# Sequential variants of an antibody Fv against an Amycolatopsis DUF4352 domain-containing protein

The target was a DUF4352 domain-containing protein from Amycolatopsis; the binder was an antibody Fv with a heavy chain (HC) and a light chain (LC), each numbered sequentially from its first residue.

Target sequence: MARQSVDTQQVTLTGTDAGGTSPTAEGDIVDTGGTVFLLVSNTGASPATVTVQSQATYYGLDVEDLAVSVPAGATRAIGPLITEPFGFPASDANYKRAFVDYTGTVADLKRSVLSLT

Starting Fv sequence: VH: EVQLLESGGGVVQPGGSLRLSCAASGFLLSTKGMNWVRQAPGRGLEWVSAIYRNKGDTYYADSVKGRFTISRDNSKNTLYLQMNSLRAEDTAVYYCAKRPSVSLFDPNPTDSGYWGQGTLVTVSS VL: DIVMTQSPLSLPVTPGEPASISCRSSQSLVYSDGLPGLDWYLQKPGQSPQLLIYLASNRFSGVPDRFSGSGSGTDFTLKISRVEAEDVGVYYCMQRLQYPRTFGQGTRLEIK

Predicted structure:
């Protein structure tokens, strides 16, 4: 099973439909950048966790992933998804993109990847 | 809770081969840097090999380069060390170890890493 | 390879007294920003190694303040201000500057 590549939507002056779609258990591949963020809403009865994987090391140690709780009924804007530490290096097919994982009841989640230009 | 369980050690003749396994639980192996470290009887620690998370770049001590191969199977959450052309000086307890982590916001370690209990490899004729 | 040399290799200590362990590297362990890539580990009897000190002088969370690290460049010291019974084991320095990672030979701390 493969991660879903999620297109980045640009936030515009006329408004951007950020209602999103549900992720799957395989998680997402998203763009990184200083203006890129993830919008996640949870309509379920239990909290969910959104994890943005870190690809960085610091003095030979692994930099921890970014883990964000989205409580039942809540919406969270998560970002900026800065390329360092979240983006893959140039030697990877996913260069400058990040992996995002979801736990909890994924069918109750909606997410969008958004950017301010 | 993090657990690492090594297996596959034993007695082998010089020039022989063994494959060590390290079954991980409590975390996904693909998300963490992993090491093999060995300790000869009555001796100190010697780093043997590392595999980076995700893409899985590998590194080896000069003493094992070309003879040992570190790998992992993410579907089984298991780390391996393939040891070929074994020599008497390879006799040791072999530990698998999760690399310590630092927080996103500063360089302070958030865990000390974790080491398994080790598996003994004896190379003798 | 960076060679790490510890002294002493055996350190009998009376409880309540101080202890000092030296670690010397064959080349400077300083990263480009000035931080030293030197850690100290303790392997208690029958246990896996545990991180005590990172980047030469920083105590890992939960490590008692009787442990302190110092040094830069090639010369490093771990001090225990008052040795307690639970401090017995083998202490290792390890460099994190480059691959291959290398450890010192270990210092066995024992209660007299």
């Amino acid at each position: 099973m493969a991660r879903q590549s999620v297109d980045t939507q640009q936030v515009t002056l006329t408004g951007t439909d950020a209602g999103g779609t549900s992720p799957t258990a395989e998680g997402d591949i998203v763009d990184t950048g200083g203006t890129v963020f993830l919008l996640v809403s949870n309509t379920g009865a239990s909290p969910a966790t959104v994890t943005v994987q870190s690809q960085a090391t610091y003095y030979g140690l692994d930099v921890e992933d970014l883990a964000v709780s989205v409580p039942a009924g809540a919406t969270r804007a998560i970002g900026p998804l800065i390329t360092e530490p979240f983006g893959f290096p140039a030697s990877d097919a996913n260069y400058k993109r990040a992996f995002v994982d979801y736990t909890g009841t994924v069918a109750d989640l909606k997410r969008s990847v958004l950017s301010l230009t | 809770e993090v657990q690492l369980l090594e297996s596959g050690g034993g007695v082998v003749q010089p020039g022989g081969s063994l494959r060590l396994s390290c079954a991980a639980s409590g975390f996904l192996l693909s998300t963490k840097g992993m090491n093999w470290v060995r300790q000869a009887p009555g001796r100190g620690l010697e780093w043997v090999s590392a595999i980076y998370r995700n893409k899985g770049d590998t590194y080896y001590a000069d003493s094992v380069k070309g003879r040992f191969t570190i790998s992992r199977d993410n579907s089984k959450n298991t780390l391996y060390l393939q040891m070929n052309s074994l020599r008497a000086e390879d006799t040791a307890v072999y530990y698998c170890a999760k690399r310590p982590s630092v927080s996103l916001f500063d360089p302070n370690p958030t865990d000390s890493g974790y080491w398994g209990q080790g598996t003994l490899v004896t190379v003798s004729s | 390879d960076i060679v790490m040399t510890q002294s002493p290799l055996s350190l009998p200590v009376t409880p309540g007294e101080p202890a000092s362990i030296s670690c010397r590297s064959s080349q400077s362990l300083v990263y480009s920003d000035g931080l030293p890539g030197l850690d100290w580990y303790l392997q208690k009897p029958g246990q896996s190694p545990q991180l005590l000190i990172y980047l030469a002088s920083n105590r890992f969370s939960g490590v008692p303040d009787r442990f302190s690290g110092s040094g830069s460049g090639t010369d490093f010291t771990l001090k225990i201000s008052r040795v307690e019974a639970e401090d017995v084991g083998v202490y290792y320095c390890m460099q994190r500057l480059q691959y291959p990672r290398t450890f010192g030979q270990g210092t066995r701390l024992e209660i007299k």

All structures and outcomes below were computed by models, and none has been tested by experiment.

## HC R99E + HC P100L

Both mutations fell in CDR-H3. In the starting design, the first incumbent, the HC Arg99 side chain hydrogen-bonded to the backbone of target Gly60, lay against Leu61 and formed a salt bridge with Asp62. HC Pro100 also contacted Leu61, and its backbone paired with that of Asp62. Incorporating R99E + P100L was predicted to reduce affinity, and the incumbent was retained. HC Glu99 held no lasting target contact, while HC Leu100 kept only the contact with Leu61. The whole pose moved, and HC Arg53 picked up a salt bridge with Asp65. A likely reason is that an acidic residue replaced a basic one beside acidic Asp62, although the pair was not separated here.

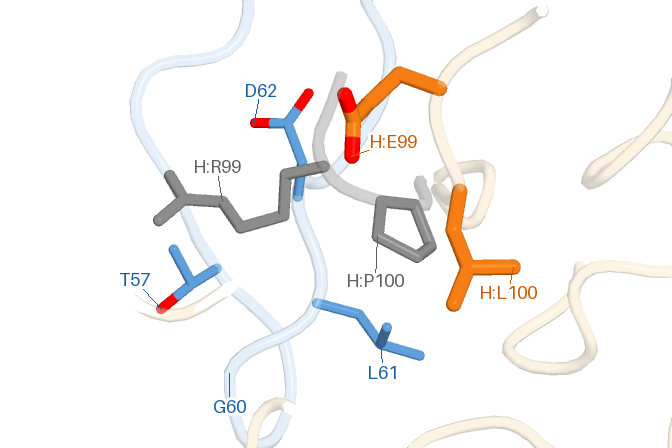
Modelled close-up of HC R99E and HC P100L, with the old side chains in gray, the new ones in orange and target residues Thr57, Gly60, Leu61 and Asp62 in blue. Throughout, dashed lines are the polar contacts of just the one model drawn; the text counts only contacts that most of the models share.

## LC R96H

LC Arg96, in CDR-L3, hydrogen-bonded through its side chain to the backbone of target Tyr59 and lay against Tyr59 and Leu61. Variant R96H was annotated, by prediction, as strongly affinity-lowering, and the starting design remained the incumbent. The model could not place this variant reliably, so the contacts of the new histidine cannot be read. Histidine is shorter than arginine and less reliably charged, which may have cost it the arginine's reach to Tyr59.

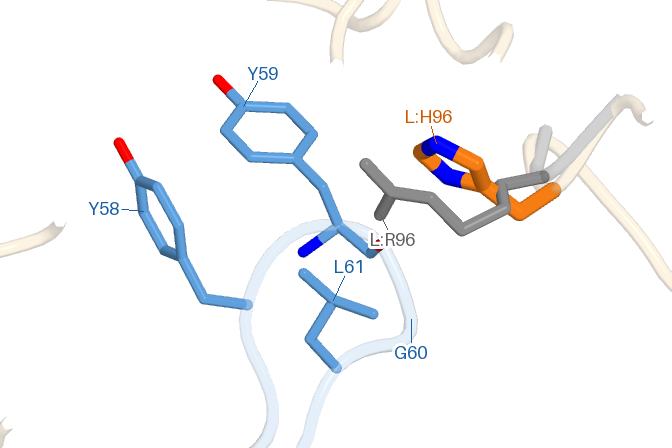
Close-up of LC R96H, with the variant laid onto the earlier design's pose and target residues Tyr58, Tyr59, Gly60 and Leu61 shown.

## HC S101V

HC Ser101, in CDR-H3, sat against target Glu64. With S101V, the predicted affinity of the binder for the target fell, and the mutation was not carried forward. HC Val101 still touched Glu64. Elsewhere, HC Arg99 lost its hydrogen bond to the Gly60 backbone, HC Pro107 moved from Tyr58 to Tyr59, and HC Arg53 gained a salt bridge with Asp65. One plausible reason is that valine placed a greasy side chain against a charged residue, with no means of hydrogen bonding to it.

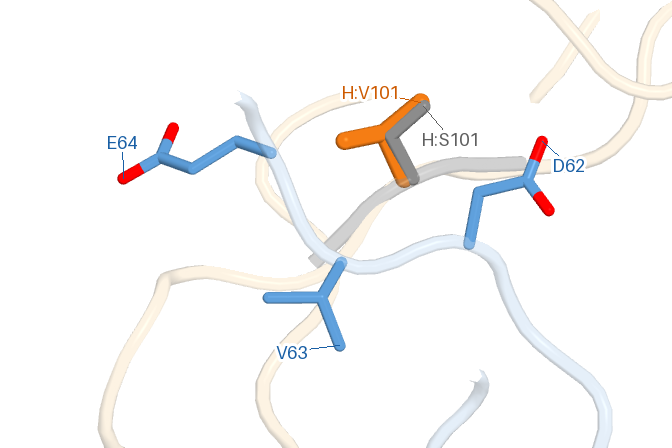
Modelled close-up of HC S101V with target residues Asp62, Val63 and Glu64.

## HC R53H + HC N54Y + HC P107F

Two mutations lay in CDR-H2 and one in CDR-H3. HC Arg53 was heavily engaged in the incumbent: its side chain hydrogen-bonded to Ser54 and to the backbones of Ser54, Ala56 and Val63, and it formed a salt bridge with Asp62. HC Asn54 hydrogen-bonded to target Gln55 and touched Phe88; HC Pro107 rested on Tyr58. Taken together, the three mutations were predicted to bind the target more tightly than the incumbent, and this triple variant replaced it.

HC His53 kept a single hydrogen bond, to the Gln55 backbone. HC Tyr54 covered Phe88 and Pro89, and HC Phe107 covered Tyr58 and Val63. HC Lys32 also gained a salt bridge with Asp65. The added aromatic surface against nonpolar and aromatic target residues may have outweighed the lost arginine contacts, but no single mutation can be credited.

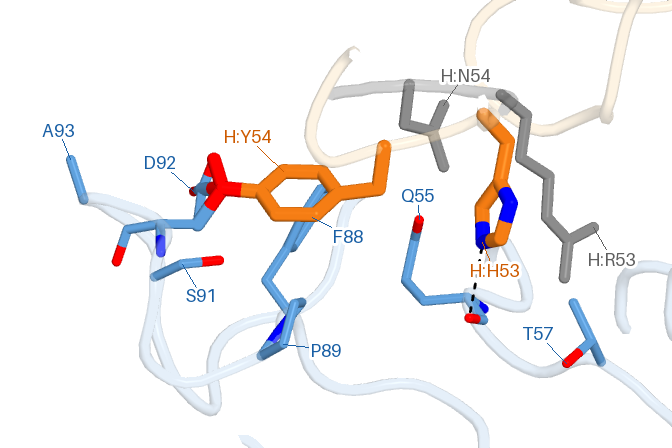
Modelled close-up of HC R53H and HC N54Y with target residues Gln55, Thr57, Phe88, Pro89, Ser91, Asp92 and Ala93.

## HC K32H + HC D111R

In the new incumbent, HC Lys32 of CDR-H1 lay against target Asp62 and formed a salt bridge with Asp65. HC Asp111 of CDR-H3 sat near Glu64, a residue of like charge. Predicted standing of K32H + D111R against the incumbent: it underperformed, and the incumbent stayed in place. HC His32 only grazed Asp62 and Glu64, and HC Arg111 made no stable contact despite its favorable charge. The loss of the lysine's salt bridge is a plausible cause, though the two mutations were not tested apart.

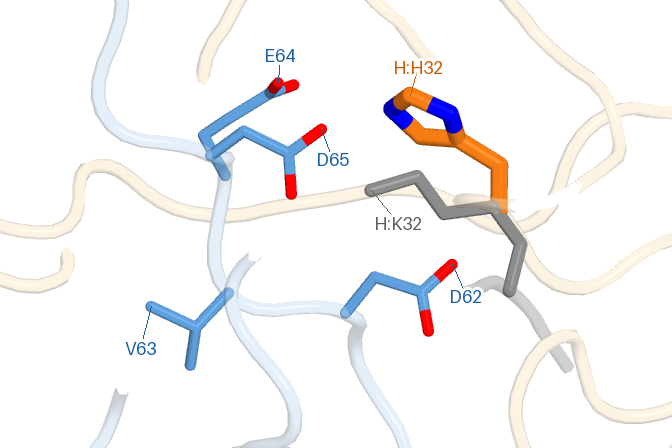
Modelled close-up of HC K32H with target residues Asp62, Val63, Glu64 and Asp65.

## HC T110V

HC Thr110, in CDR-H3, both hydrogen-bonded to target Glu64 and lay against it. Incorporating T110V was predicted to leave affinity essentially unaltered, and the incumbent was kept. HC Val110 preserved the contact with Glu64 without the hydrogen bond, and HC Asp111 was no longer close to Glu64. The hydrogen bond from position 110 therefore appeared to contribute little in this setting.

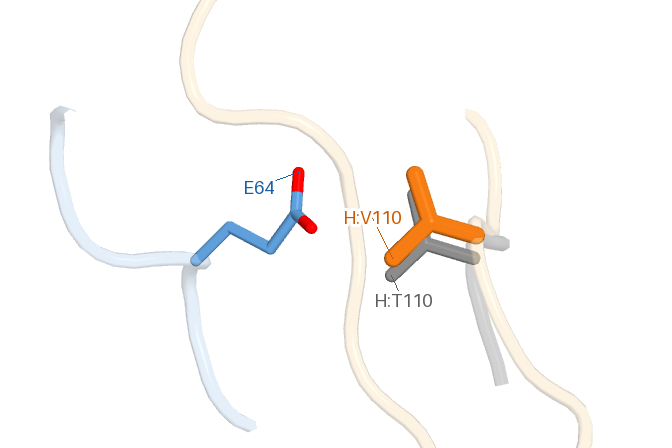
Modelled close-up of HC T110V with target residue Glu64.

## LC Y31K + LC R96H

LC Tyr31, in CDR-L1, lay against target Tyr59 and hydrogen-bonded to its backbone. LC Arg96 also hydrogen-bonded to the Tyr59 backbone and touched Leu61. Variant Y31K + R96H was annotated, by prediction, as affinity-lowering, so neither mutation was carried forward. LC Lys31 had no durable target contact, whereas LC His96 reproduced both arginine contacts in this model. LC Asp33 also lost its hydrogen bond to Tyr59. Replacing an aromatic ring with a flexible charged chain probably weakened the grip on Tyr59, but this variant could not apportion the loss.

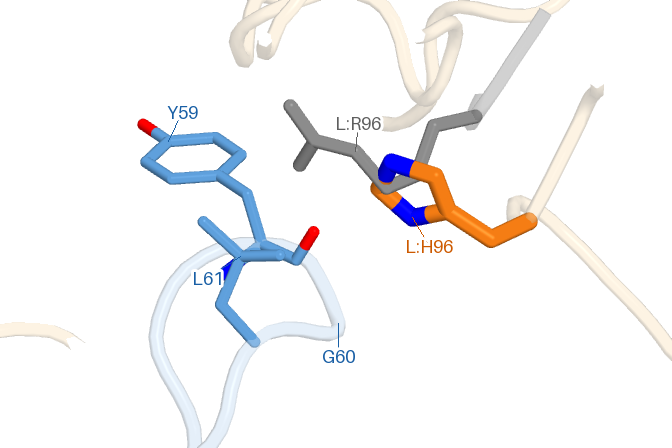
Modelled close-up of LC R96H, from the variant that also carried LC Y31K, with target residues Tyr59, Gly60 and Leu61.

## LC R96H on the triple-mutant background

The histidine was next tested alone in the same incumbent, where LC Arg96 made the contacts just described. With R96H, the predicted affinity of the binder for the target fell, and the arginine was retained. LC His96 now only brushed Tyr59 and Gly60. HC Arg99 lost its contacts with Gly60, and LC Tyr31 lost its hydrogen bond to the Tyr59 backbone. The shorter side chain may again have reached the target poorly; either way, the arginine was preferred on both backgrounds.

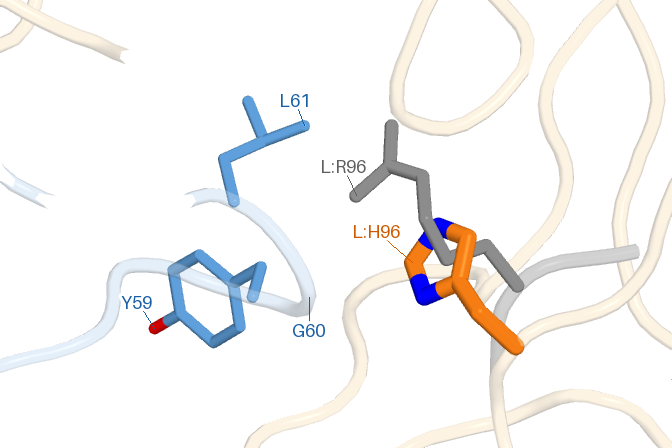
Modelled close-up of LC R96H as a single mutation with target residues Tyr59, Gly60 and Leu61.

## HC Y54F

HC Tyr54, in CDR-H2, covered target Phe88 and Pro89 in the incumbent. Taken alone, the Y54F variant was predicted to bind the target about as tightly as the incumbent, which was left unchanged. HC Phe54 retained the contact with Pro89 but not the one with Phe88. Because only the hydroxyl group differed, the aromatic ring was probably the feature that mattered at this stage.

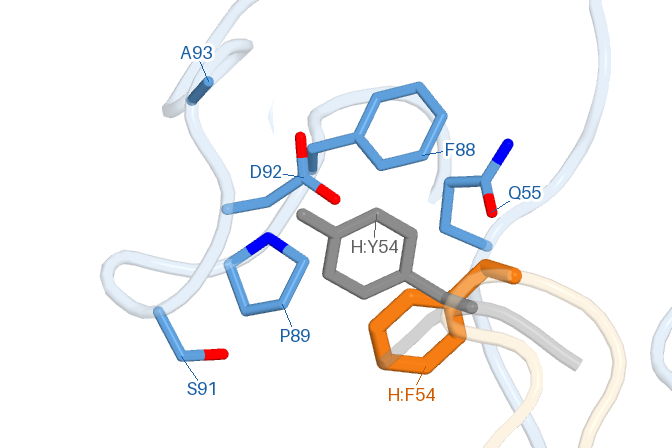
Modelled close-up of HC Y54F with target residues Gln55, Phe88, Pro89, Ser91, Asp92 and Ala93.

## HC H53K

HC His53, in CDR-H2, contributed one side-chain hydrogen bond, to the backbone of target Gln55. Predicted standing of H53K against the incumbent: it outperformed, and it became the new incumbent. HC Lys53 hydrogen-bonded to the backbones of Ser54 and Val63 and formed a salt bridge with Asp65. HC Tyr54 gained a hydrogen bond to Asp65 as well, while HC Lys32 gave up its own salt bridge there. A longer, positively charged side chain suits this acidic neighborhood, which probably explains the gain.

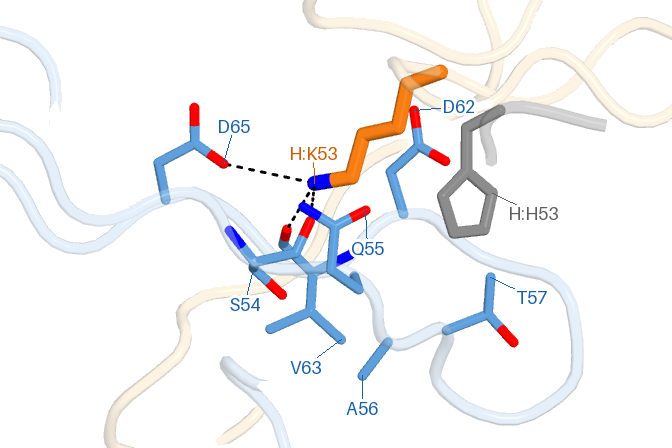
Modelled close-up of HC H53K with target residues Ser54, Gln55, Ala56, Thr57, Asp62, Val63 and Asp65.

## HC S101N

HC Ser101 made only marginal contact with target Asp62 and Glu64 in the updated incumbent. Incorporating S101N was predicted to reduce affinity, and serine was kept. HC Asn101 actually lay more firmly against Glu64, so the contacts do not explain the result. Both replacements tried here, valine and asparagine, were bulkier than serine, and limited room is one possible reason.

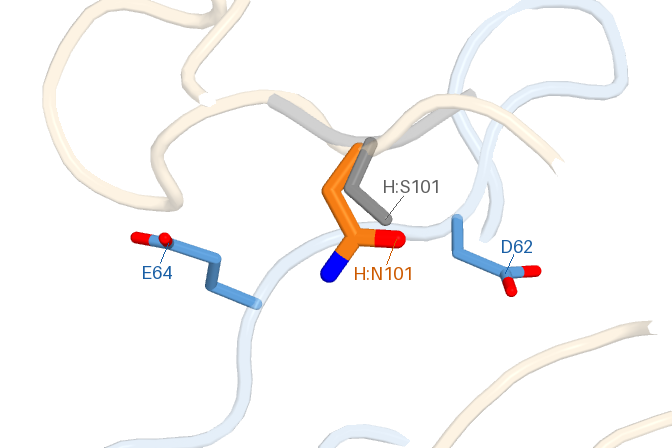
Modelled close-up of HC S101N with target residues Asp62 and Glu64.

## HC F107P + HC T110A

Both mutations lay in CDR-H3. HC Phe107 covered target Tyr58 and Val63; HC Thr110 hydrogen-bonded to Glu64 and lay against it. Variant F107P + T110A was annotated, by prediction, as affinity-preserving, and the incumbent was not replaced. HC Pro107 kept Tyr58 but lost Val63, and HC Ala110 kept only its contact with Glu64. HC Ser101 gained a hydrogen bond to Glu64, while HC Val102 and HC Leu104 each lost a nonpolar contact. These gains and losses may have offset one another.

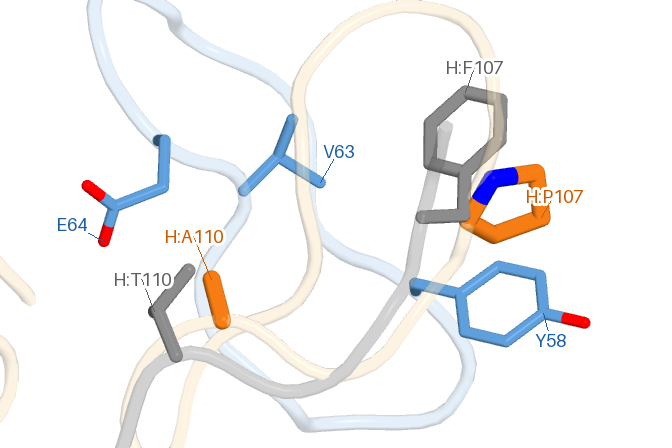
Modelled close-up of HC F107P and HC T110A with target residues Tyr58, Val63 and Glu64.

## HC K55A + LC Y31S + LC L55V

HC Lys55, in CDR-H2, skimmed target Pro89 and Asp92. LC Tyr31 and LC Leu55 both lay against Tyr59. With K55A + Y31S + L55V, the predicted affinity of the binder for the target fell, and all three original residues stayed. HC Ala55 and LC Ser31 made no sustained contact, while LC Val55 still touched Tyr59. LC Asp33 also lost its contacts with Tyr59. Loss of the tyrosine ring is a reasonable suspect, but the three effects were not isolated.

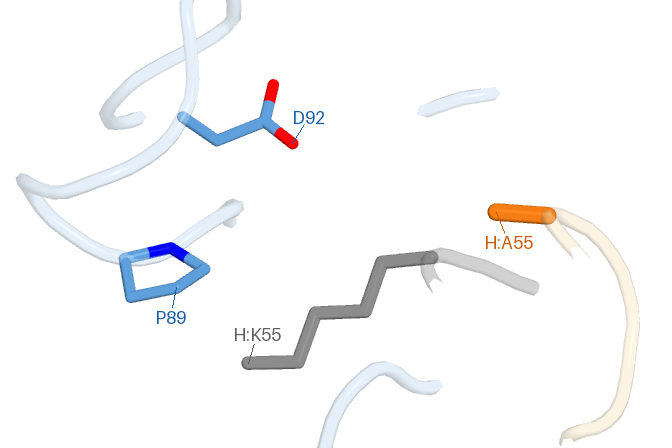
Modelled close-up of HC K55A with target residues Pro89 and Asp92.

## HC P100L + HC S103G

In the incumbent, HC Pro100 touched target Leu61 and paired through its backbone with Asp62; HC Ser103 only skirted Glu64. Taken together, P100L + S103G were predicted to bind the target more tightly than the incumbent, and both were adopted. HC Leu100 kept the backbone pairing but lost the contact with Leu61, and HC Gly103 still only skirted Glu64. Elsewhere, HC Arg99 regained its hydrogen bond to the Gly60 backbone, and HC Ser101 and LC Tyr31 gained hydrogen bonds to Glu64 and the Tyr59 backbone. The direct contacts of the two mutated residues do not explain the improvement, and neither can be credited alone.

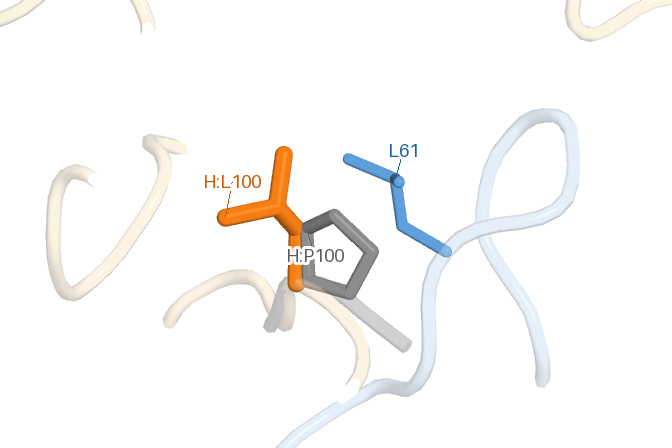
Modelled close-up of HC P100L with target residue Leu61.

## Overall best design

This last variant was the overall best. It differed from the starting design by R53K, N54Y, P100L, S103G and P107F, all in HC, and was predicted to be far better than the start.

Final Fv sequence: VH: EVQLLESGGGVVQPGGSLRLSCAASGFLLSTKGMNWVRQAPGRGLEWVSAIYKYKGDTYYADSVKGRFTISRDNSKNTLYLQMNSLRAEDTAVYYCAKRLSVGLFDFNPTDSGYWGQGTLVTVSS VL: DIVMTQSPLSLPVTPGEPASISCRSSQSLVYSDGLPGLDWYLQKPGQSPQLLIYLASNRFSGVPDRFSGSGSGTDFTLKISRVEAEDVGVYYCMQRLQYPRTFGQGTRLEIK

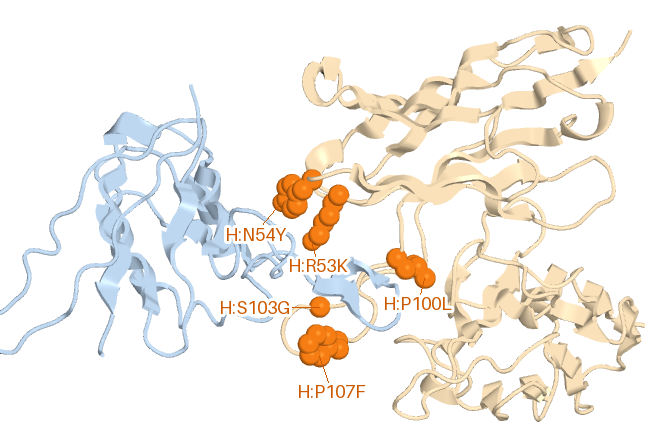
The whole final modelled complex, with the target in pale blue, the binder in pale orange and the side chains that differ from the start as orange spheres.

## What this target wants from a binder

The predictions favored a heavy chain that meets an acidic patch with positive charge. In the final model, HC Lys32, Lys53, Lys55 and Arg99 formed salt bridges with target Glu64, Asp65, Asp92 and Asp62, respectively. Lysine was clearly preferred to histidine at HC 53, but was never compared directly with the original arginine. Losing the positive charge at HC 32, 55 or 99 appeared only in combinations that fared worse, so keeping it is prudent rather than proven.

HC 54 favored an aromatic side chain; phenylalanine matched tyrosine, though only before Lys53 was introduced. HC 101 favored small serine over valine and asparagine. HC 110 was tolerant, and phenylalanine at HC 107 was not shown to be essential. Leucine at HC 100 did well beside Gly103 but poorly beside Glu99, so its own value remains open.

On the light chain, the predictions favored a close grip on target Tyr59. Arginine at LC 96 had the firmest support, since histidine alone was worse on two backgrounds. Tyrosine at LC 31 is also worth keeping: both variants that lost its ring fared worse, though each carried other mutations. The changes to avoid first are histidine at LC 96 and bulkier residues at HC 101, followed, with less certainty, by acidic charge at HC 99.